Biochemist: The target is PurS, a subunit of phosphoribosylformylglycinamidine synthase, from Chloroflexota. Its sequence is: MLIYNYEVKILYKDNVNDPQGLTITESANRIGFDGIKSIRSGKIFMVEIESDSAENAENAVAEISDKLLSNPIIEKFSFEKL

The binder is an antibody Fv, numbered sequentially along each chain, and it starts as: VH: QVQLQESGPGLVKPSETLSLTCTVSGFSIIFETFHWVRQAPGKGLEWLGVIDYGRETAYNTPFTSRLTISVDTSKNQFSLKLSSVTAADTAVYYCAREQFHALDHWGQGTLVTVSS VL: EIVLTQSPDFQSVTPKEKVTITCRASQSIGKSLHWYQQKPDQSPKLLIKHATTLASGIPSRFSGSGSGTDFTLTINSLEAEDAATYYCQQEHTTDWTFGQGTKLEIK

Here is the predicted structure of the unmutated complex.
């Protein structure tokens, strides 16, 4: 059994509103960052997993990303082994 | 093995509500995401909508005023209601499970004919 | 709405030939593109997920390629059982769409 580390990124799908990103963009413009046209927010999860193989670890991370870490209707995920 | 089976009336009168149930066997629907897809005779596939375990839904834009998808975890079932049907809604209706944003299991489909 | 346009609509093919089917998206969808096979009088079956990954239980003669707007499904050495209609499908936006389908028949 080895320890594997993953970074999981969760972002909204392109057509989904991001109220936090919009608010931050407006605030940035107000304080002088006039060239910023948009900011989109997302989530990152750092996942540590004990597994008997890299393949099994990756499958498990993909499963929890799909089932628990993201909302499959409005979000997309990707992950990277660290 | 996961099996999905659509059921409901095969004939619906115009202006009435089409109502279908998908029964899932061999697996619990907890933490699963399900879709409805239809296919008019001789035509291609048309996505209708989705429901997740948390009962959040999304519907294909043309159907948002007529479509309801719901789930009954006690019966391991989810369902579709399509109101105000016309002959254009005649199709084979499929239920399907999503995994990793793809539809990896499909029911056998059930033909619904809209006719007076 | 993202429109997926498949080419060709129909192709009559000889067994053991290589077959190529294309799917073009109206905007970039990354690799959020899946392929399905539907044999006559059957439900669709997932063939390729995320543009390039073979689904479980699918023969290695099937492969997928592409990203962005242009995607290809390839069948190396066609078998008679591959006579079916093939659909691409995108999940990049919340409204999922399918291509119009490509029907393959055996000569």
């Amino acid at each position: 059994m080895l320890i594997y580390n993953y970074e999981v990124k969760i972002l909204y799908k392109d057509n989904v509103n991001d109220p936090q990103g919009l608010t931050i963009t407006e605030s940035a413009n107000r304080i002088g960052f006039d060239g910023i046209k948009s900011i989109r927010s997302g989530k990152i999860f750092m996942v540590e997993i004990e597994s008997d193989s890299a393949e099994n670890a990756e499958n498990a991370v993909a499963e929890i990303s799909d089932k628990l870490l993201s909302n499959p209707i409005i979000e997309k995920f990707s992950f990277e082994k660290l | 093995q996961v099996q999905l089976q659509e059921s409901g009336p095969g004939l619906v009168k115009p202006s009435e509500t089409l109502s279908l149930t998908c029964t899932v066997s061999g697996f619990s629907i907890i933490f699963e995401t399900f879709h409805w897809v239809r296919q008019a005779p001789g035509k291609g596939l048309e996505w209708l909508g989705v429901i997740d375990y948390g009962r959040e839904t999304a519907y294909n834009t043309p159907f948002t005023s007529r479509l309801t998808i719901s789930v009954d975890t006690s019966k391991n079932q989810f369902s579709l209601k399509l109101s105000s049907v016309t002959a254009a809604d005649t199709a084979v209706y499929y239920c399907a499970r999503e995994q990793f944003h793809a539809l990896d299991h499909w029911g056998q489909g059930t033909l619904v004919t809209v006719s007076s | 709405e993202i429109v997926l346009t498949q080419s060709p609509d129909f192709q009559s093919v000889t067994p053991k030939e290589k077959v190529t089917i294309t799917c073009r998206a109206s905007q970039s969808i990354g690799k959020s593109l899946h392929w399905y096979q539907q044999k006559p009088d059957q439900s669709p079956k997932l063939l390729i997920k995320h543009a390039t990954t073979l689904a479980s239980g699918i023969p290695s003669r099937f492969s997928g390629s592409g990203s962005g707007t242009d995607f290809t499904l390839t069948i190396n050495s066609l078998e008679a059982e591959d006579a079916a209609t093939y659909y691409c499908q995108q999940e990049h936006t919340t409204d999922w769409t399918f291509g119009q389908g490509t029907k393959l028949e055996i000569k």

Where does it sit on the target?

Structural biologist: The site includes a loop around target K13, D14 and N15, a helical stretch carrying A62, E63, D66 and K67, and another loop around N71, P72 and I73. Light-chain CDR-L3 meets the first loop, while the heavy-chain CDRs cover the rest. All the structures and binding outcomes here are computed predictions, not measurements.

Biochemist: What is the expected binding outcome of the first trial, heavy-chain G54K?

Structural biologist: Probably diminished binding. This CDR-H2 glycine has no stable contact with the target, and with lysine the complex cannot be modelled confidently. The contacts don't explain the loss.

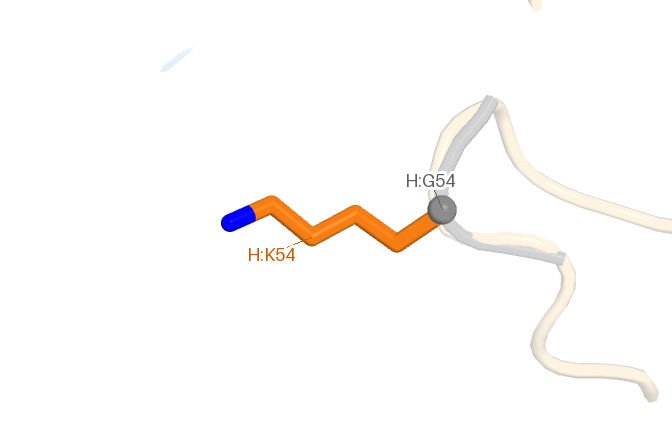
Heavy-chain G54K is laid onto the earlier pose, with the old residue gray and the new orange; target residues, blue in these close-ups, are too distant to appear here. In every panel, a dashed line is a polar contact in that particular model; the text goes by what most predictions agree on, which may be fewer bonds.

Biochemist: How does light-chain E91V change affinity for the target?

Structural biologist: It probably lowers it. This CDR-L3 glutamate has a backbone hydrogen bond with target K13, and the valine variant has no reliable placement. A branched, nonpolar side chain may be a poor neighbor for that lysine.

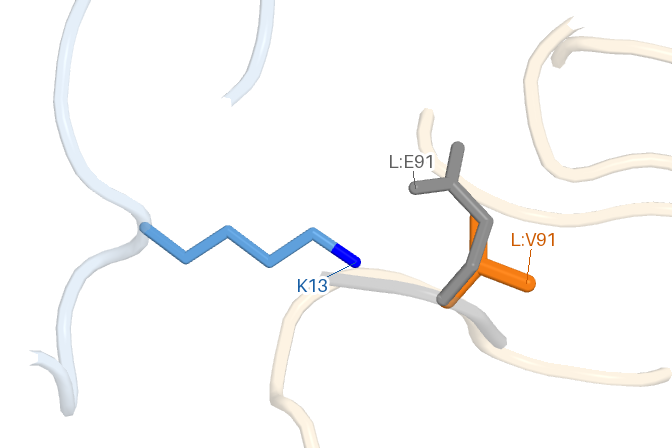
Light-chain E91V is overlaid on the earlier pose beside target K13.

Biochemist: Is heavy-chain F100L likely to be harmful to binding?

Structural biologist: No, likely neutral. The CDR-H3 phenylalanine rests against target A62, E63 and D66, with a backbone hydrogen bond to D66. Leucine loses the E63 contact but keeps the others, suggesting that an aromatic ring is dispensable. Without a gain, phenylalanine stays.

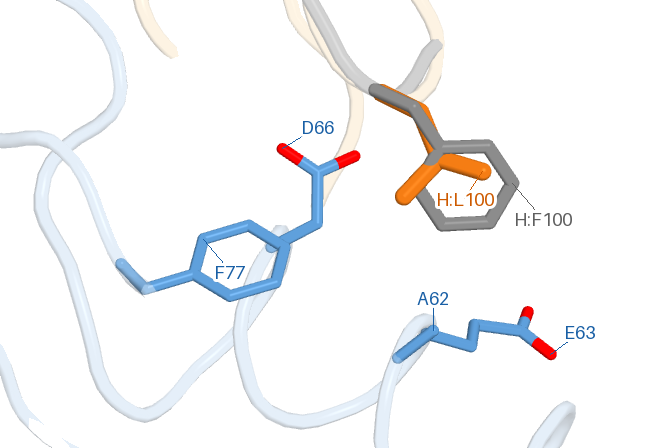
Heavy-chain F100L is shown with target A62, E63, D66 and F77.

Biochemist: Can I order heavy-chain F100R without worrying about losing binding?

Structural biologist: No, predicted binding drops. Arginine might seem a match for target E63 and D66, but phenylalanine's fit against the helix gives way to an uncertain pose. Nonpolar packing may matter more here than opposite charge.

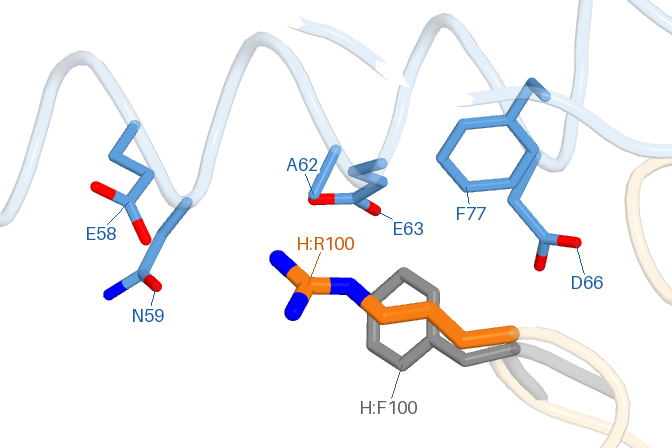
Heavy-chain F100R appears among target residues including A62, E63 and D66.

Biochemist: What outcome do you expect from heavy-chain F100S?

Structural biologist: Weaker predicted binding. No convincing pose emerges, and serine is presumably too small and polar to cover the helix as phenylalanine or leucine does.

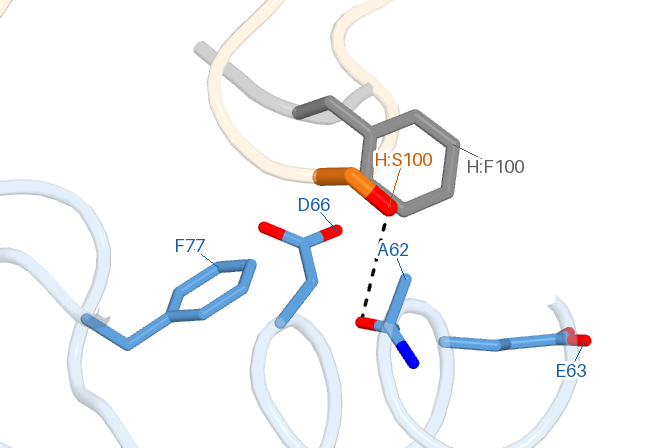
Heavy-chain F100S is drawn beside target A62, E63, D66 and F77.

Biochemist: What does heavy-chain V50F do to affinity?

Structural biologist: It is predicted to lower it. This CDR-H2 valine lies against target I73, a natural hydrophobic pairing. With phenylalanine the binding arrangement becomes uncertain, perhaps because the ring crowds a space that valine already fills.

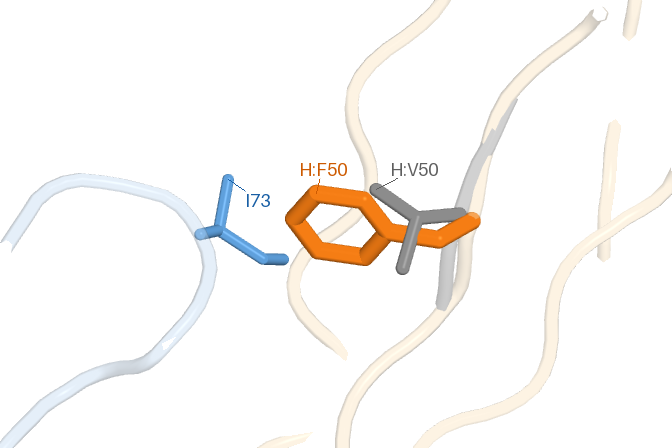
Heavy-chain V50F is superimposed on the earlier pose next to target I73.

Biochemist: Is heavy-chain D52Y likely to hurt binding?

Structural biologist: Yes, likely harmful. This CDR-H2 aspartate also touches target I73, and the tyrosine variant cannot be placed with confidence. Again, I suspect there is too little room for a ring.

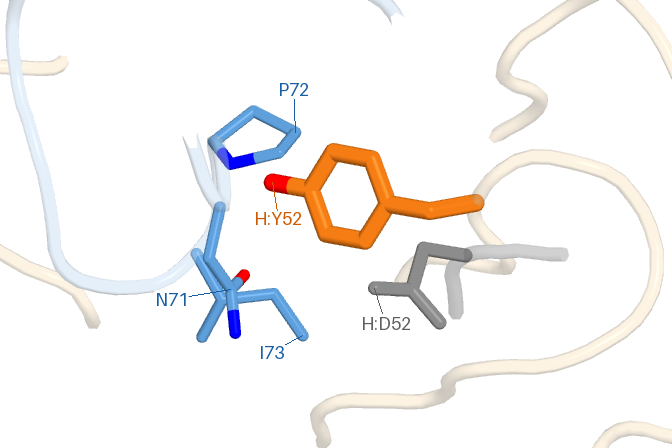
Heavy-chain D52Y is shown with target N71, P72 and I73.

Biochemist: Can I order light-chain T93A and expect to keep binding?

Structural biologist: No, binding likely drops. The CDR-L3 threonine sits against target N15, whereas alanine yields no dependable model of the complex. A lone methyl group may be too little to maintain that contact.

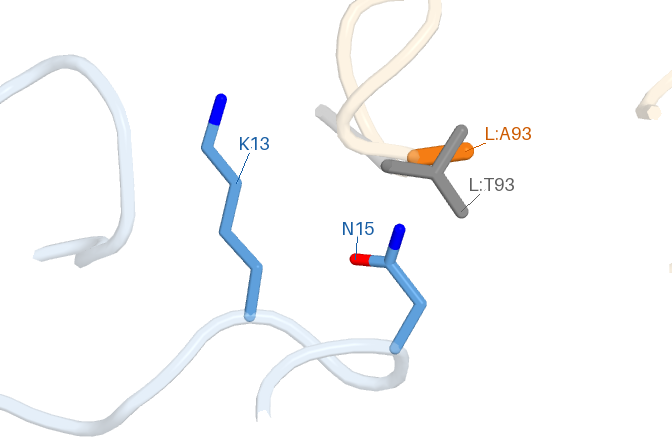
Light-chain T93A is laid onto the earlier pose near target K13 and N15.

Biochemist: What is the expected outcome of heavy-chain T57M?

Structural biologist: Probably diminished binding. This CDR-H2 threonine only grazes target I73, and methionine leaves the pose unresolved. So faint a contact doesn't readily explain the result. The starting design remains the running best.

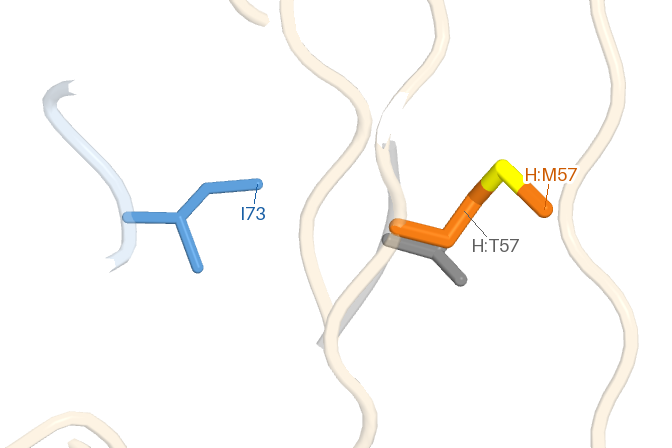
Heavy-chain T57M appears beside target I73.

Biochemist: How does light-chain T93N change affinity?

Structural biologist: It probably leaves it unchanged. Asparagine lies against target N15 as threonine does, which fits the idea that this position needs more bulk than alanine offers. Threonine is retained.

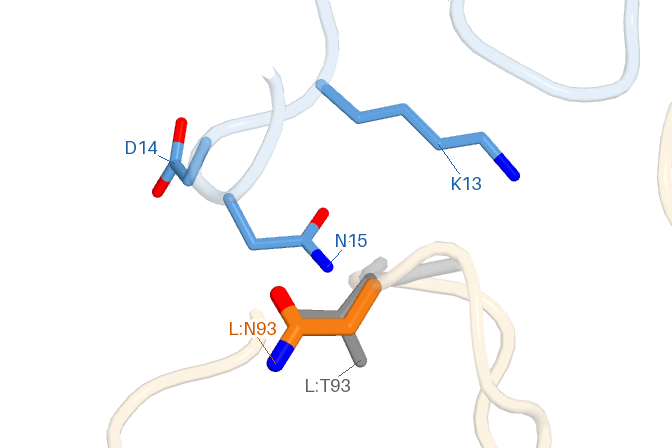
Light-chain T93N is drawn with target K13, D14 and N15.

Biochemist: Is light-chain D95T likely to be harmful?

Structural biologist: No, it is predicted to improve binding by a large margin. Neither aspartate nor threonine at this CDR-L3 position touches the target consistently, so direct contacts don't account for it. Removing the charge, or adding a branched side chain, might favor a loop shape that presents the neighboring residues better. The substitution enters the running best.

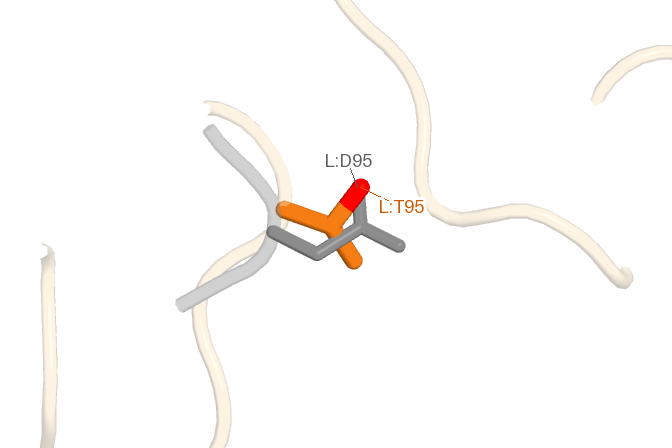
Light-chain D95T is shown with no target residue near enough to draw.

Biochemist: On that background, can I order heavy-chain R55G without risking binding?

Structural biologist: Yes, binding is expected to improve. Neither residue makes a lasting target contact, so again the reason is uncertain. Glycine may let CDR-H2 turn more comfortably, or losing the positive charge may help. The running best now carries heavy-chain R55G along with light-chain D95T.

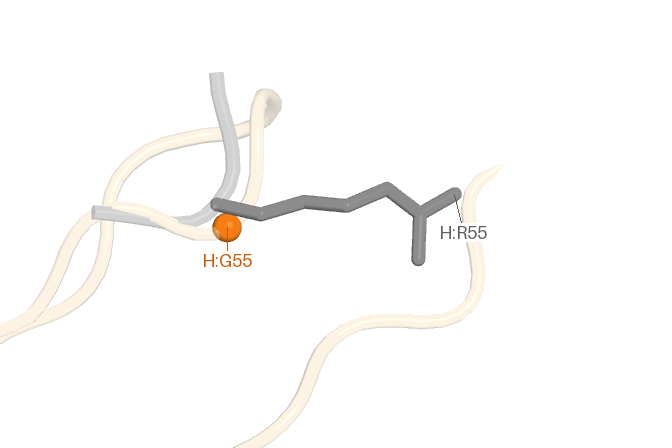
Heavy-chain R55G appears with no target residue in drawing range.

Biochemist: What should I expect from light-chain E91D?

Structural biologist: Probably unchanged binding. In the running best, glutamate forms a salt bridge with target K13 as well as the backbone hydrogen bond, and aspartate preserves both. Taken with the valine trial on the starting design, this suggests that charge matters more than reach. Glutamate stays.

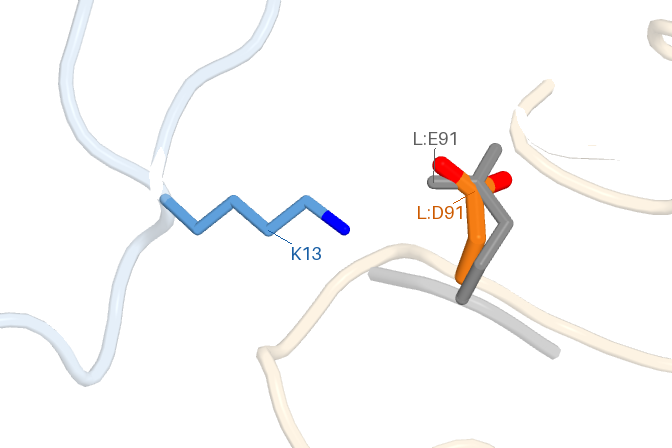
Light-chain E91D is shown next to target K13.

Biochemist: How does heavy-chain Q99R affect affinity?

Structural biologist: Predicted affinity stays about the same. This CDR-H3 glutamine hydrogen-bonds to target E63, while arginine loses that bond and brings a positive charge near target K67. That sounds unfavorable, so the contacts don't explain the tolerance. The substitution is not carried forward.

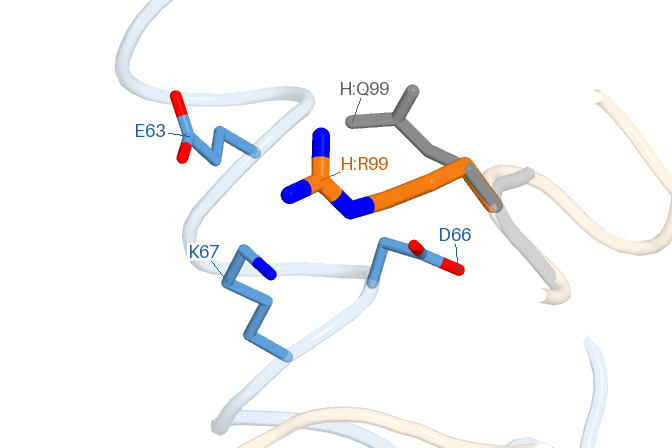
Heavy-chain Q99R is drawn with target E63, D66 and K67.

Biochemist: Is light-chain T93V likely to harm binding?

Structural biologist: No, likely neutral. Valine has nearly the shape of threonine and keeps the contact with target N15, so the hydroxyl appears unnecessary. The running best keeps threonine.

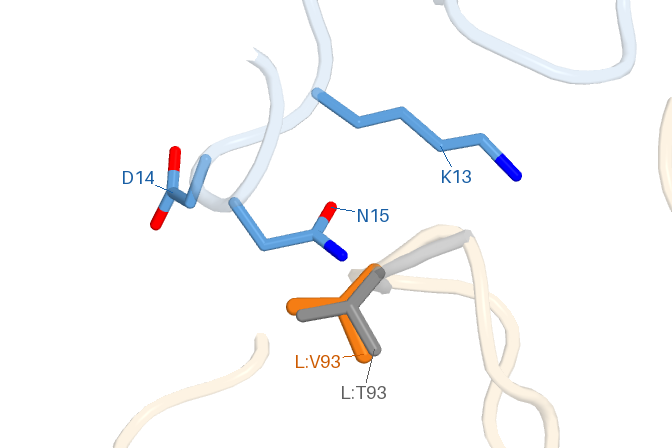
Light-chain T93V appears alongside target K13, D14 and N15.

Biochemist: Can I order heavy-chain D52N without worrying about binding?

Structural biologist: Yes, modelled binding improves. Both residues lean on target I73, but asparagine offers similar size without the charge, plausibly a better match for a hydrophobic neighbor. Tyrosine is also uncharged, so its loss on the starting design suggests that compactness matters too. Asparagine joins the running best.

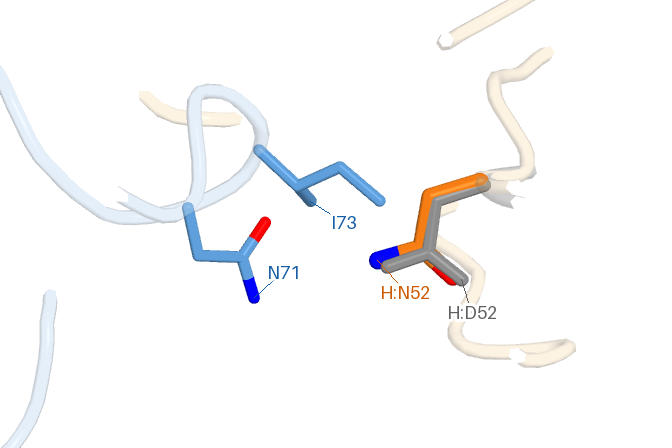
Heavy-chain D52N is shown beside target N71 and I73.

Biochemist: What is the expected outcome of heavy-chain G54K on this background?

Structural biologist: Probably unchanged binding. Neither glycine nor lysine holds a contact with the target, and glycine stays. The same substitution is unfavorable in the starting design, so its effect seems to depend on the surrounding sequence, though no single intervening change can be credited.

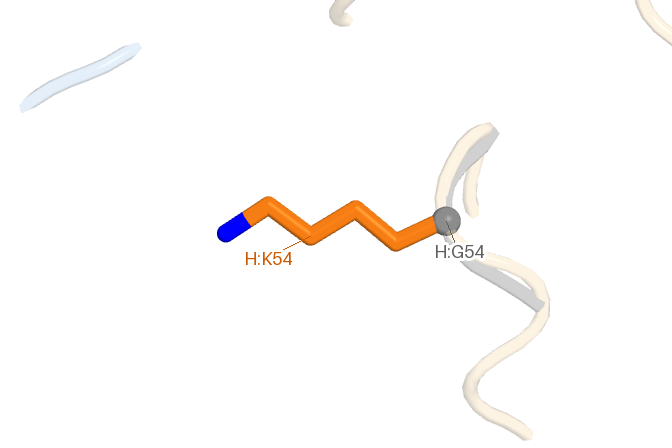
Heavy-chain G54K is shown without any target residue close enough to include.

Biochemist: Which design comes out best overall?

Structural biologist: The one combining light-chain D95T with heavy-chain R55G and D52N. Its predicted binding is far better than that of the start, and its interface is modelled confidently. Its sequence is: VH: QVQLQESGPGLVKPSETLSLTCTVSGFSIIFETFHWVRQAPGKGLEWLGVINYGGETAYNTPFTSRLTISVDTSKNQFSLKLSSVTAADTAVYYCAREQFHALDHWGQGTLVTVSS VL: EIVLTQSPDFQSVTPKEKVTITCRASQSIGKSLHWYQQKPDQSPKLLIKHATTLASGIPSRFSGSGSGTDFTLTINSLEAEDAATYYCQQEHTTTWTFGQGTKLEIK

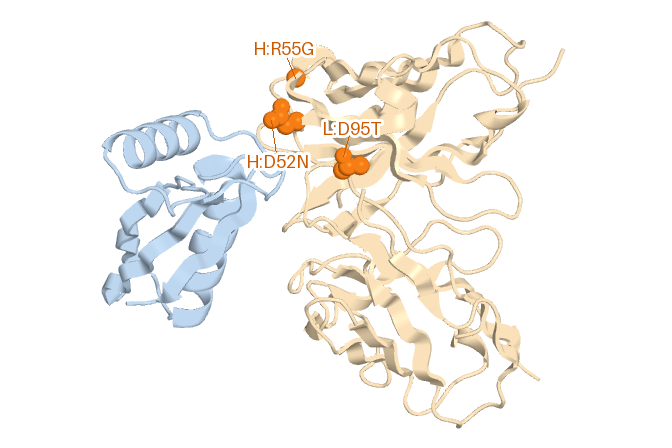
The whole final complex has the target in pale blue and the binder in pale orange, with orange spheres marking side chains that differ from the start.

Biochemist: So what does this target want from a binder?

Structural biologist: Against the target helix at A62, E63 and D66, the predictions favor a sizeable hydrophobic residue at heavy-chain 100, either phenylalanine or leucine. Against target I73, they favor compact, uncharged residues: valine at heavy-chain 50 and asparagine at 52. Target K13 is best served by an acid at light-chain 91, and target N15 by a medium-sized residue at light-chain 93, whether threonine, asparagine or valine.

Other contacts in the final model are untested by substitution. Heavy-chain E32 forms a salt bridge with target K67, heavy-chain E56 hydrogen-bonds to target N71, and heavy-chain F31 and H101 rest on target L68 and P72, respectively. Light-chain H92 and T94 hydrogen-bond to target D14 and N15.

Away from direct contact, the predictions favor threonine at light-chain 95 and glycine at heavy-chain 55. They argue against aromatic rings at heavy-chain 50 and 52, methionine at heavy-chain 57, arginine or serine at heavy-chain 100, valine at light-chain 91 and alanine at light-chain 93.